# Reading a nanobody interface, variant by variant

The target is a DUF2188 domain-containing protein from Rhodanobacteraceae.

Target sequence: MPRHTIEYHIADMDGSWGIFREGVQIAARTDAADAIAFANFFADRETLIAAHPVRVSADVYLHRELRRMRNAA

Starting nanobody sequence: QWQLVESGGGLVQAGGSLRLSCTASGRDFNVVLDGWYRQTAGNEREWVAFIFITGTTYYADSVKGRFTISRDNAKNTVYLQMNSLKPEDTAVYYCARIAWDEEELTFYHYWGQGTPVTVSS

All structures and binding outcomes here come from computed predictions of the interface, not from measurements.

## 1. Positions 32 and 100

Binder V32 rests against target I36 and L66, while binder W100 contacts target A58, H63 and L66 and hydrogen-bonds to H63. What follows from V to W at position 32 and W to T at position 100?

The variant is predicted to be strongly deleterious, so the starting design remains the template, the best design so far. No reliable binding pose emerges. Tryptophan may crowd the valine's site, while threonine may leave a gap.

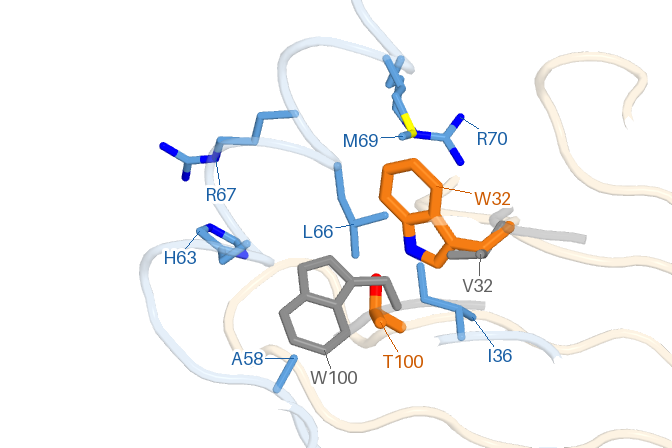
V to W at position 32 and W to T at position 100 near target I36, H63 and L66, with old side chains gray, new ones orange and target residues blue. Here and below, any dashes link polar atoms that lie close in one sampled model; the description keeps to bonds found in a majority of the models.

## 2. Positions 28, 29, 33 and 50

Binder D28 has no stable contact, F29 grazes target R70, L33 grazes target I36 and A37, and F50 lies against target A37 and F41. How do D to L at position 28, F to S at 29, L to D at 33 and F to I at 50 fare?

Together they are predicted to weaken binding. The S29 backbone hydrogen-bonds to target R70, but I50 loses target F41 and only brushes A37. A missing ring, or the new charge beside nonpolar target I36, could be responsible.

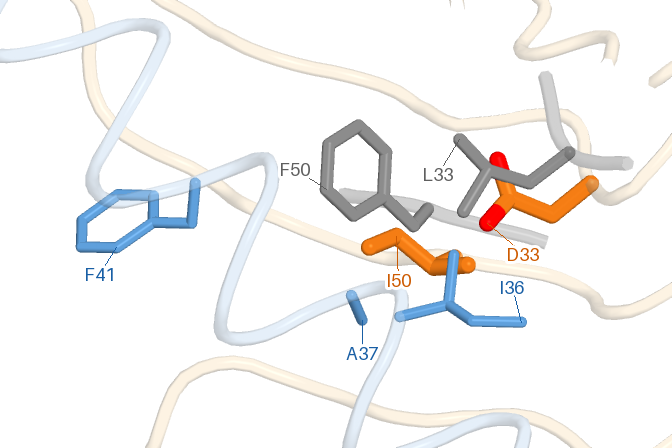
F to I at position 50 and L to D at position 33, with target I36, A37 and F41.

## 3. Positions 33 and 58

Binder L33 skims target I36 and A37, and Y58 covers target A33, D34 and A37, hydrogen-bonding to the D34 backbone. What about L to K at position 33 with Y to F at position 58?

This pair is predicted to weaken binding greatly. The nanobody cannot be placed with confidence. Lysine near nonpolar residues and the loss of tyrosine's hydroxyl are both plausible costs.

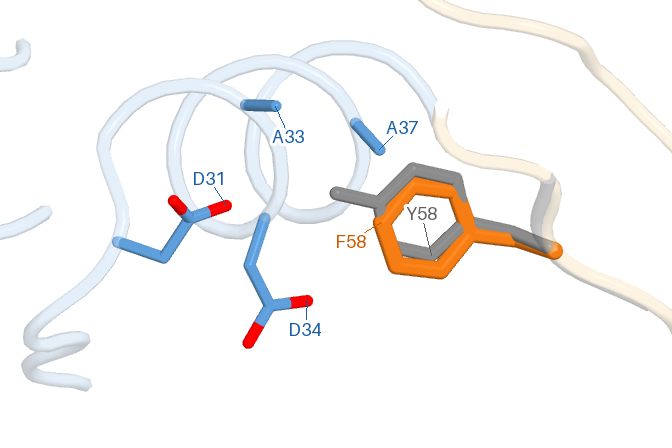
Y to F at position 58, overlaid on the template's pose, with target D31, A33, D34 and A37.

## 4. Positions 30 and 54

Binder N30 just reaches target R70, and T54 sits against target M69. What do N to Q at position 30 and T to K at position 54 do?

They are predicted to be deleterious. Q30 hydrogen-bonds to target R70, but K54 only skims target M69 and A73, and binder F52 loses its M69 contact. Looser packing around that methionine may outweigh the gain.

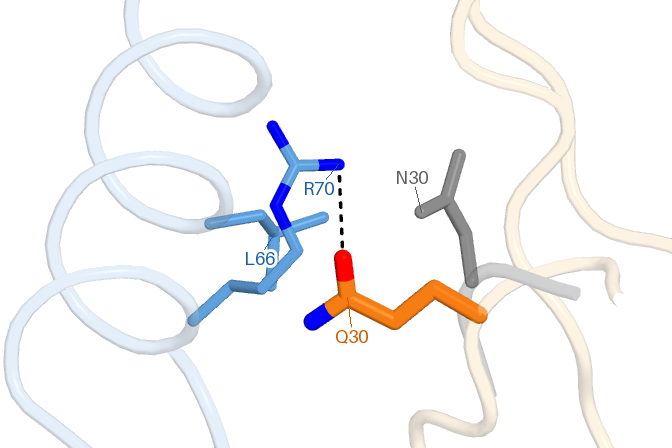
N to Q at position 30, with target L66 and R70.

## 5. Positions 104 and 107

Binder E104 has no lasting partner, whereas F107 contacts target I36, N40, V56 and L66 and pairs with the V56 backbone. What comes of E to S at position 104 and F to Y at position 107?

Binding is predicted to weaken. S104 stays unengaged, and Y107 keeps the backbone bond but trades target L66 for A58 and H63. The added hydroxyl may suit this largely nonpolar site poorly.

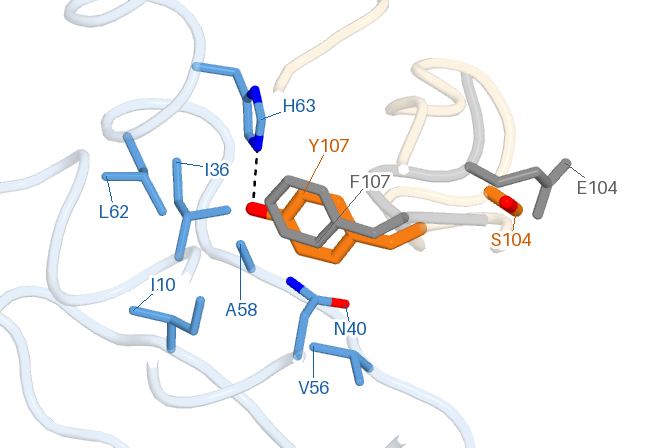
F to Y at position 107 and E to S at position 104, with target I36, N40, V56, A58 and H63.

## 6. Positions 52 and 107

Binder F52 meets target A33, I36 and M69, and F107 meets target I36, N40, V56 and L66. What happens with F to L at both positions?

The replacements are predicted to be severely deleterious. No dependable pose is found. Leucine is still hydrophobic, so the size or flat shape of at least one ring probably matters.

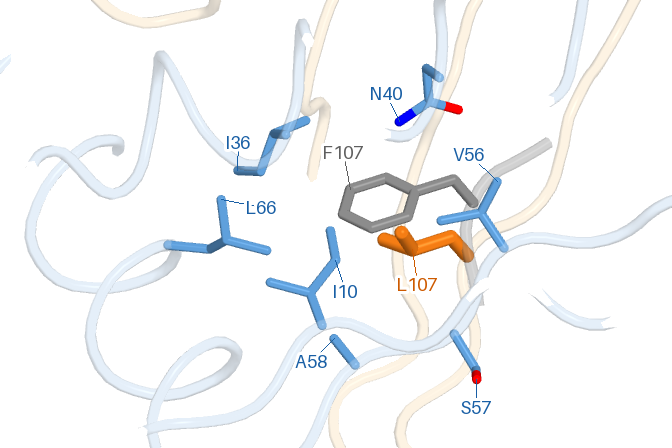
F to L at position 107, with target I36, N40, V56 and L66.

## 7. Positions 106 and 109

Binder T106 lies along target R55 and S57, and H109 hydrogen-bonds to target N40 and D44. How do T to V at position 106 and H to T at position 109 fare?

The variant is predicted to strengthen binding and becomes the template. V106 contacts target S57, T109 hydrogen-bonds to target D44, and binder Y37 switches from target D44 to F41. Valine may suit the stretch paired with the target's strand, while threonine serves the aspartate with less bulk, though neither effect is isolated.

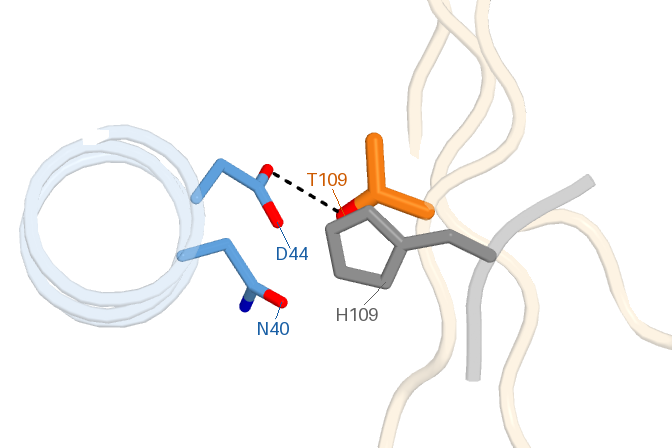
H to T at position 109, with target N40 and D44.

## 8. Positions 54 and 58

Binder T54 touches target M69, and Y58 now contacts target D31 and A33, hydrogen-bonding to D31. What results from T to N at position 54 and Y to L at position 58?

The combination is predicted to be deleterious. N54 only grazes target M69 and A73, and L58 moves against target D34. Losing the hydrogen bond to target D31 is one likely cost.

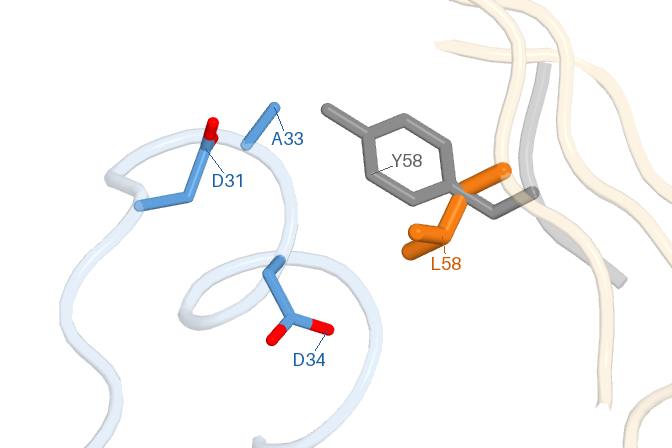
Y to L at position 58, with target D31, A33 and D34.

## 9. Positions 33 and 98

Binder L33 leans on target A37, and I98 on target N40. What is the effect of L to K at position 33 with I to L at position 98?

It is predicted to weaken binding. Both residues keep their partners, but binder V32, Y37 and F50 lose target I36, F41 and A33, respectively. Lysine's charge may disturb this nonpolar patch, although the leucine could also contribute.

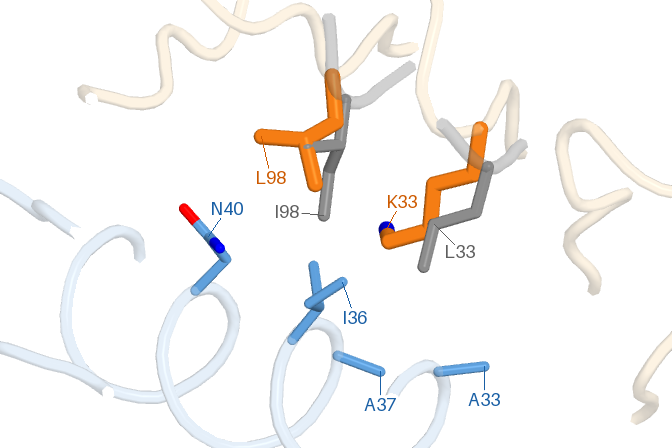
I to L at position 98 and L to K at position 33, with target A33, I36, A37 and N40.

## 10. Positions 98 and 102

Binder I98 touches target N40, while E102 forms salt bridges with target R67 and R70 and a backbone hydrogen bond to H63. What follows I to Y at position 98 and E to G at position 102?

Binding is predicted to weaken sharply. Y98 adds a hydrogen bond to target D44, but G102 loses the salt bridges and scarcely reaches target H63. Lost charge, a floppier loop or tyrosine's bulk could each contribute.

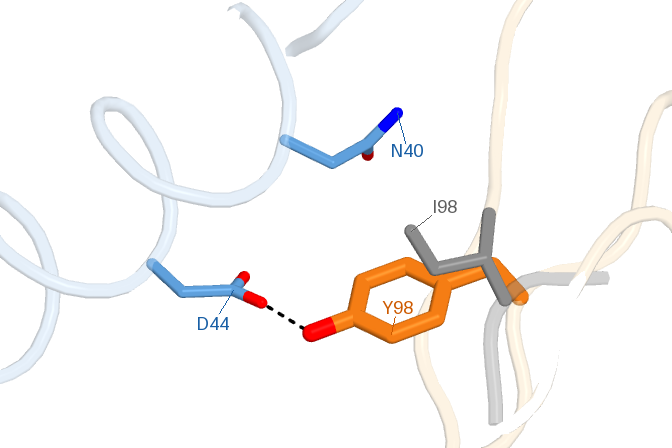
I to Y at position 98, with target N40 and D44.

## 11. Positions 54, 58, 98 and 109

Binder T54 and I98 contact target M69 and N40, respectively, while binder Y58 and T109 hydrogen-bond to target D31 and D44. What about T to N at position 54, Y to S at 58, I to V at 98 and T to H at 109?

This set is predicted to be deleterious. V98 and H109 preserve their contacts, but N54 loosens against target M69 and S58 has no stable partner. The loss plausibly lies in those CDR2 positions.

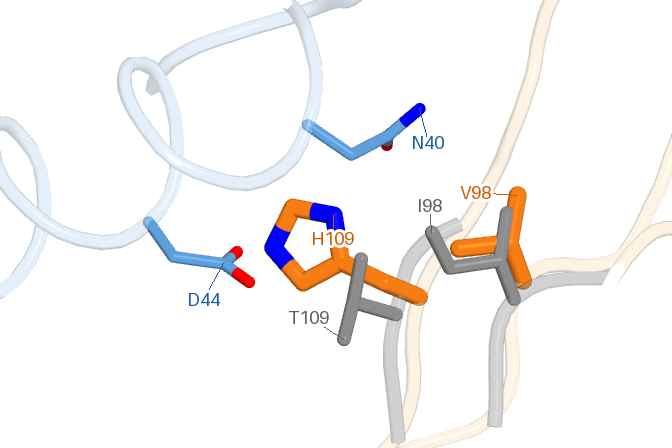
T to H at position 109 and I to V at position 98, with target N40 and D44.

## 12. Positions 54, 105, 106 and 107

Binder T54 touches target M69. Binder L105, V106 and F107 run along target V56 to A58, with F107 also reaching target I36, L62 and L66. How do T to A at position 54, L to I at 105, V to I at 106 and F to G at 107 fare?

They are predicted to be highly deleterious. The complex has no trustworthy pose. Removing the F107 ring from its hydrophobic site is the likeliest cause, though it is not tested alone.

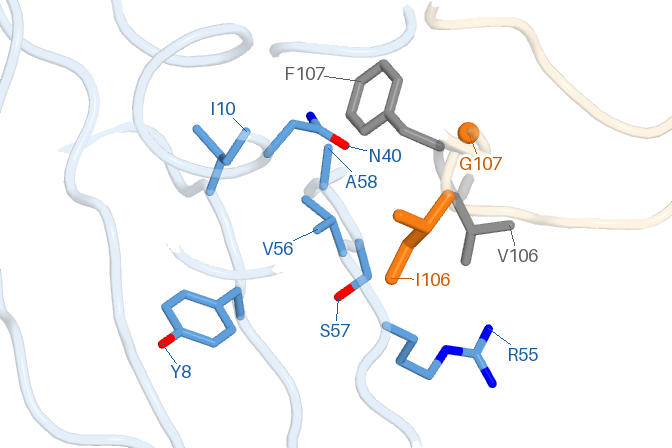
F to G at position 107 and V to I at position 106, overlaid on the template's pose, with target N40 and R55 to A58.

## 13. Positions 50, 102, 105 and 106

Binder F50 covers target A33 and A37, E102 bridges to target R67 and R70, L105 pairs with the target A58 backbone, and V106 touches target S57. What comes of F to I at position 50, E to Y at 102, L to I at 105 and V to Y at 106?

The variant is predicted to weaken binding greatly. Y106 hydrogen-bonds to target R55, but Y102 cannot form salt bridges, I105 loses the backbone pairing, and I50 keeps only target A37. These losses probably add up.

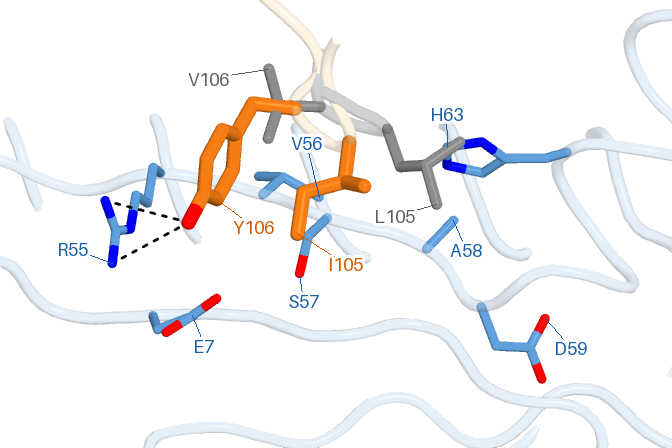
L to I at position 105 and V to Y at position 106, with target R55, S57, A58 and H63.

## 14. Positions 33, 54, 56 and 99

Binder L33 contacts target A37 and T54 contacts target M69, while binder T56 and A99 lack steady partners. What do L to Y at position 33, T to N at 54, T to K at 56 and A to T at 99 do?

They are predicted to be beneficial, and all enter the template. Y33 spans target I36 and A37, K56 forms a salt bridge with target D31, N54 keeps target M69, and T99 stays unengaged. Fuller coverage of the helix and the complementary charge may both help.

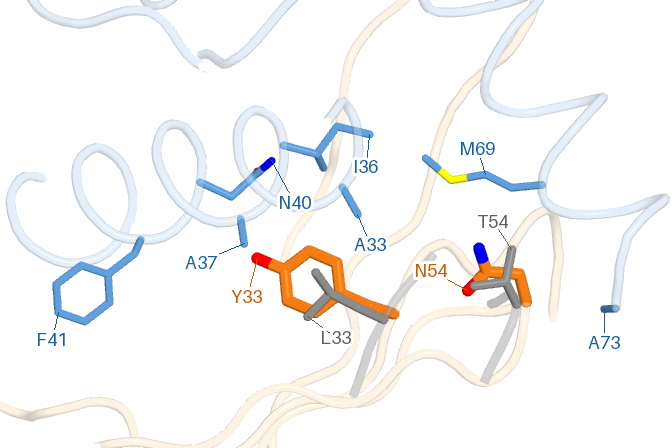
L to Y at position 33 and T to N at position 54, with target I36, A37 and M69.

## 15. Positions 32, 98, 102 and 105

Binder V32 contacts target I36 and L66, I98 grazes target N40, and E102 and L105 both touch target H63. What happens with V to I at position 32, I to T at 98, E to K at 102 and L to V at 105?

The result is predicted to be strongly deleterious. I32 loses target I36, and V105 shifts from target H63 to V60. K102 still touches target H63, but its charge may be repelled by target R67 and R70.

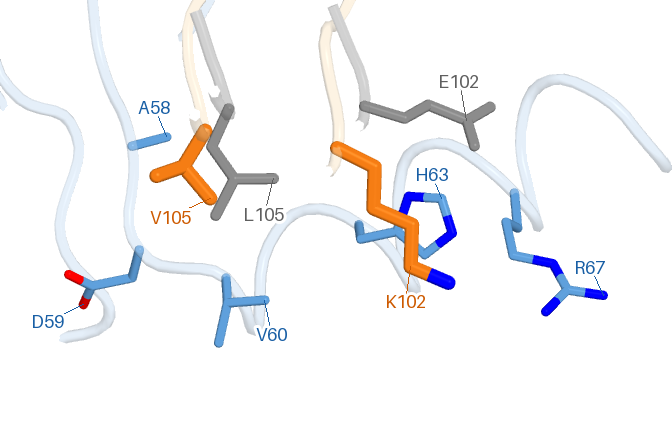
L to V at position 105 and E to K at position 102, with target A58, V60, H63 and R67.

## 16. Positions 57 and 58

Binder T57 makes no lasting contact, and Y58 hydrogen-bonds to target D31 and rests on target A33. How does T to I at position 57 with Y to L at position 58 fare?

The pair is predicted to strengthen binding and is carried forward. I57 has no steady partner and L58 only brushes target A33, D34 and A37, so their contacts explain little. Binder K56 gains contact with target A33, and the binder V31 backbone bonds to target R70. Unlike in variant 8, K56 is available to pair with target D31, perhaps making tyrosine dispensable.

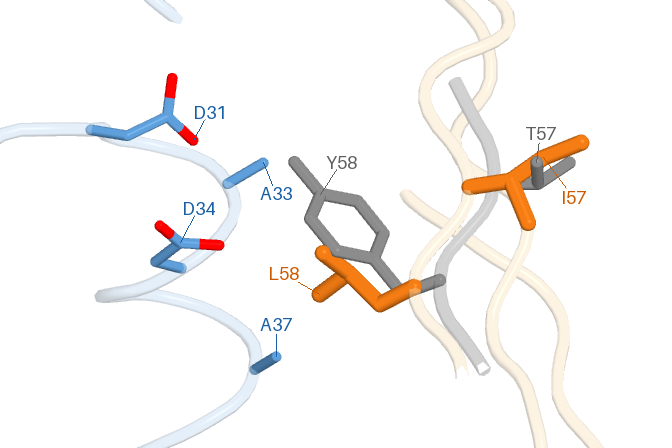
Y to L at position 58 and T to I at position 57, with target D31, A33, D34 and A37.

## 17. Positions 29, 98, 105 and 108

Binder F29 and Y108 lack stable contacts, I98 skims target N40, and L105 touches target H63 and pairs with the A58 backbone. What about F to S at position 29, I to V at 98, L to G at 105 and Y to H at 108?

The variant is predicted to be neutral, and the template stays. G105 loses the backbone bond and only grazes the target, while the other replaced residues remain marginal. The contacts do not explain why this loss is tolerated.

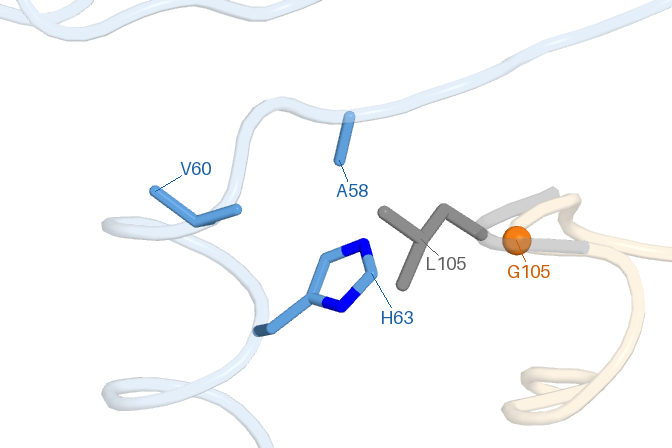
L to G at position 105, with target A58, V60 and H63.

## 18. Positions 33 and 106

Binder Y33 covers target I36 and A37, and V106 touches target S57. What follows Y to L at position 33 and V to T at position 106?

Restoring these starting residues is predicted to weaken binding. T106 hydrogen-bonds to target R55 but leaves S57, and L33 merely skims target I36. The lost packing seems worth more than the new bond.

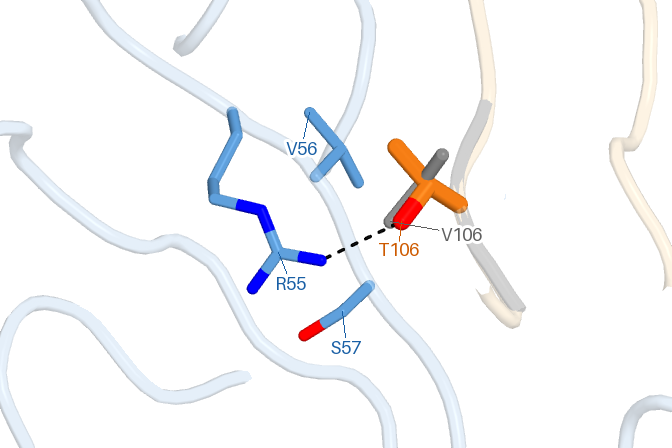
V to T at position 106, with target R55, V56 and S57.

## 19. Positions 30 and 58

Binder N30 hydrogen-bonds to target R70, and L58 lightly contacts target A33, D34 and A37. What results from N to Y at position 30 and L to F at position 58?

The change is predicted to be neutral and is not kept. Y30 bonds to the backbone of target L66 and R67, and F58 settles against target A33 and D34. Lost hydrogen bonds, from binder V31 to target R70 and binder W100 to target H63, may offset these gains.

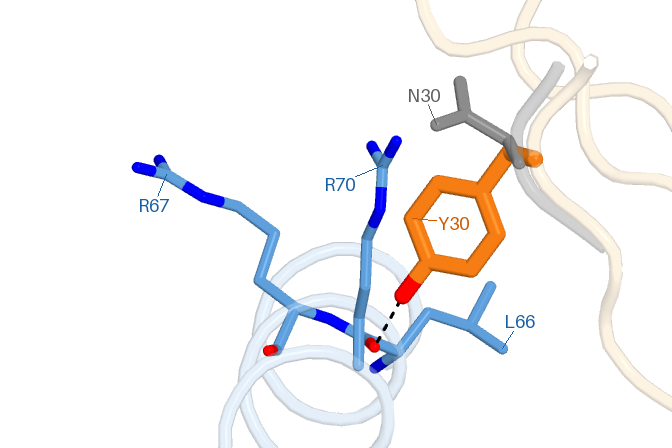
N to Y at position 30, with target L66, R67 and R70.

## What this target wants

The best design is variant 16, which includes the replacements of variants 7 and 14 and is predicted to bind far better than the start, with a confidently modelled interface.

Final sequence: QWQLVESGGGLVQAGGSLRLSCTASGRDFNVVYDGWYRQTAGNEREWVAFIFINGKILYADSVKGRFTISRDNAKNTVYLQMNSLKPEDTAVYYCARITWDEEELVFYTYWGQGTPVTVSS

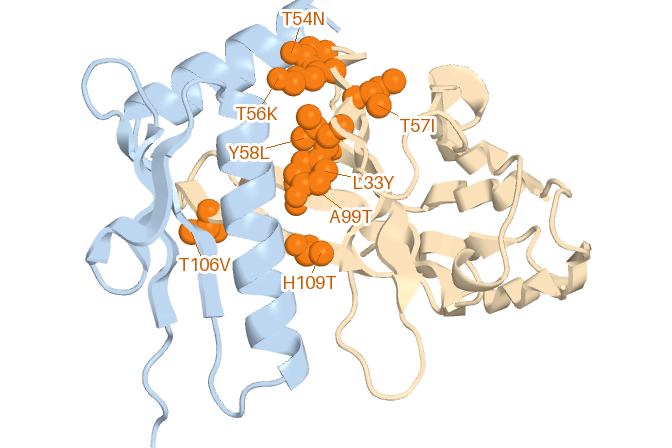
The whole final complex, with the target pale blue, the binder pale orange and side chains that differ from the start as orange spheres.

The predictions favor a hydrophobic, largely aromatic face over target A33, I36, A37, F41 and L66, supplied by binder V32, Y33, Y37, W47, F50, F52, W100 and F107. Binder positions 105 to 107 run along the target's strand and pair with its backbone, with valine at 106 and phenylalanine at 107. Position 105 tolerates glycine in one setting.

Around this core, they favor complementary polar groups: lysine at 56 for target D31 and D34, glutamate at 102 for target R67, and hydrogen-bonding residues at 109 for target D44 and at 30 for target R70. Position 58 appears to depend on context, accepting leucine or phenylalanine in designs that carry K56 and I57.

They disfavor variants that put a charge at 33, enlarge V32, remove the acid at 102, strip the rings at 50, 52, 100 or 107, or add a hydroxyl at 107. Because every variant combines replacements, each single-position preference remains an inference.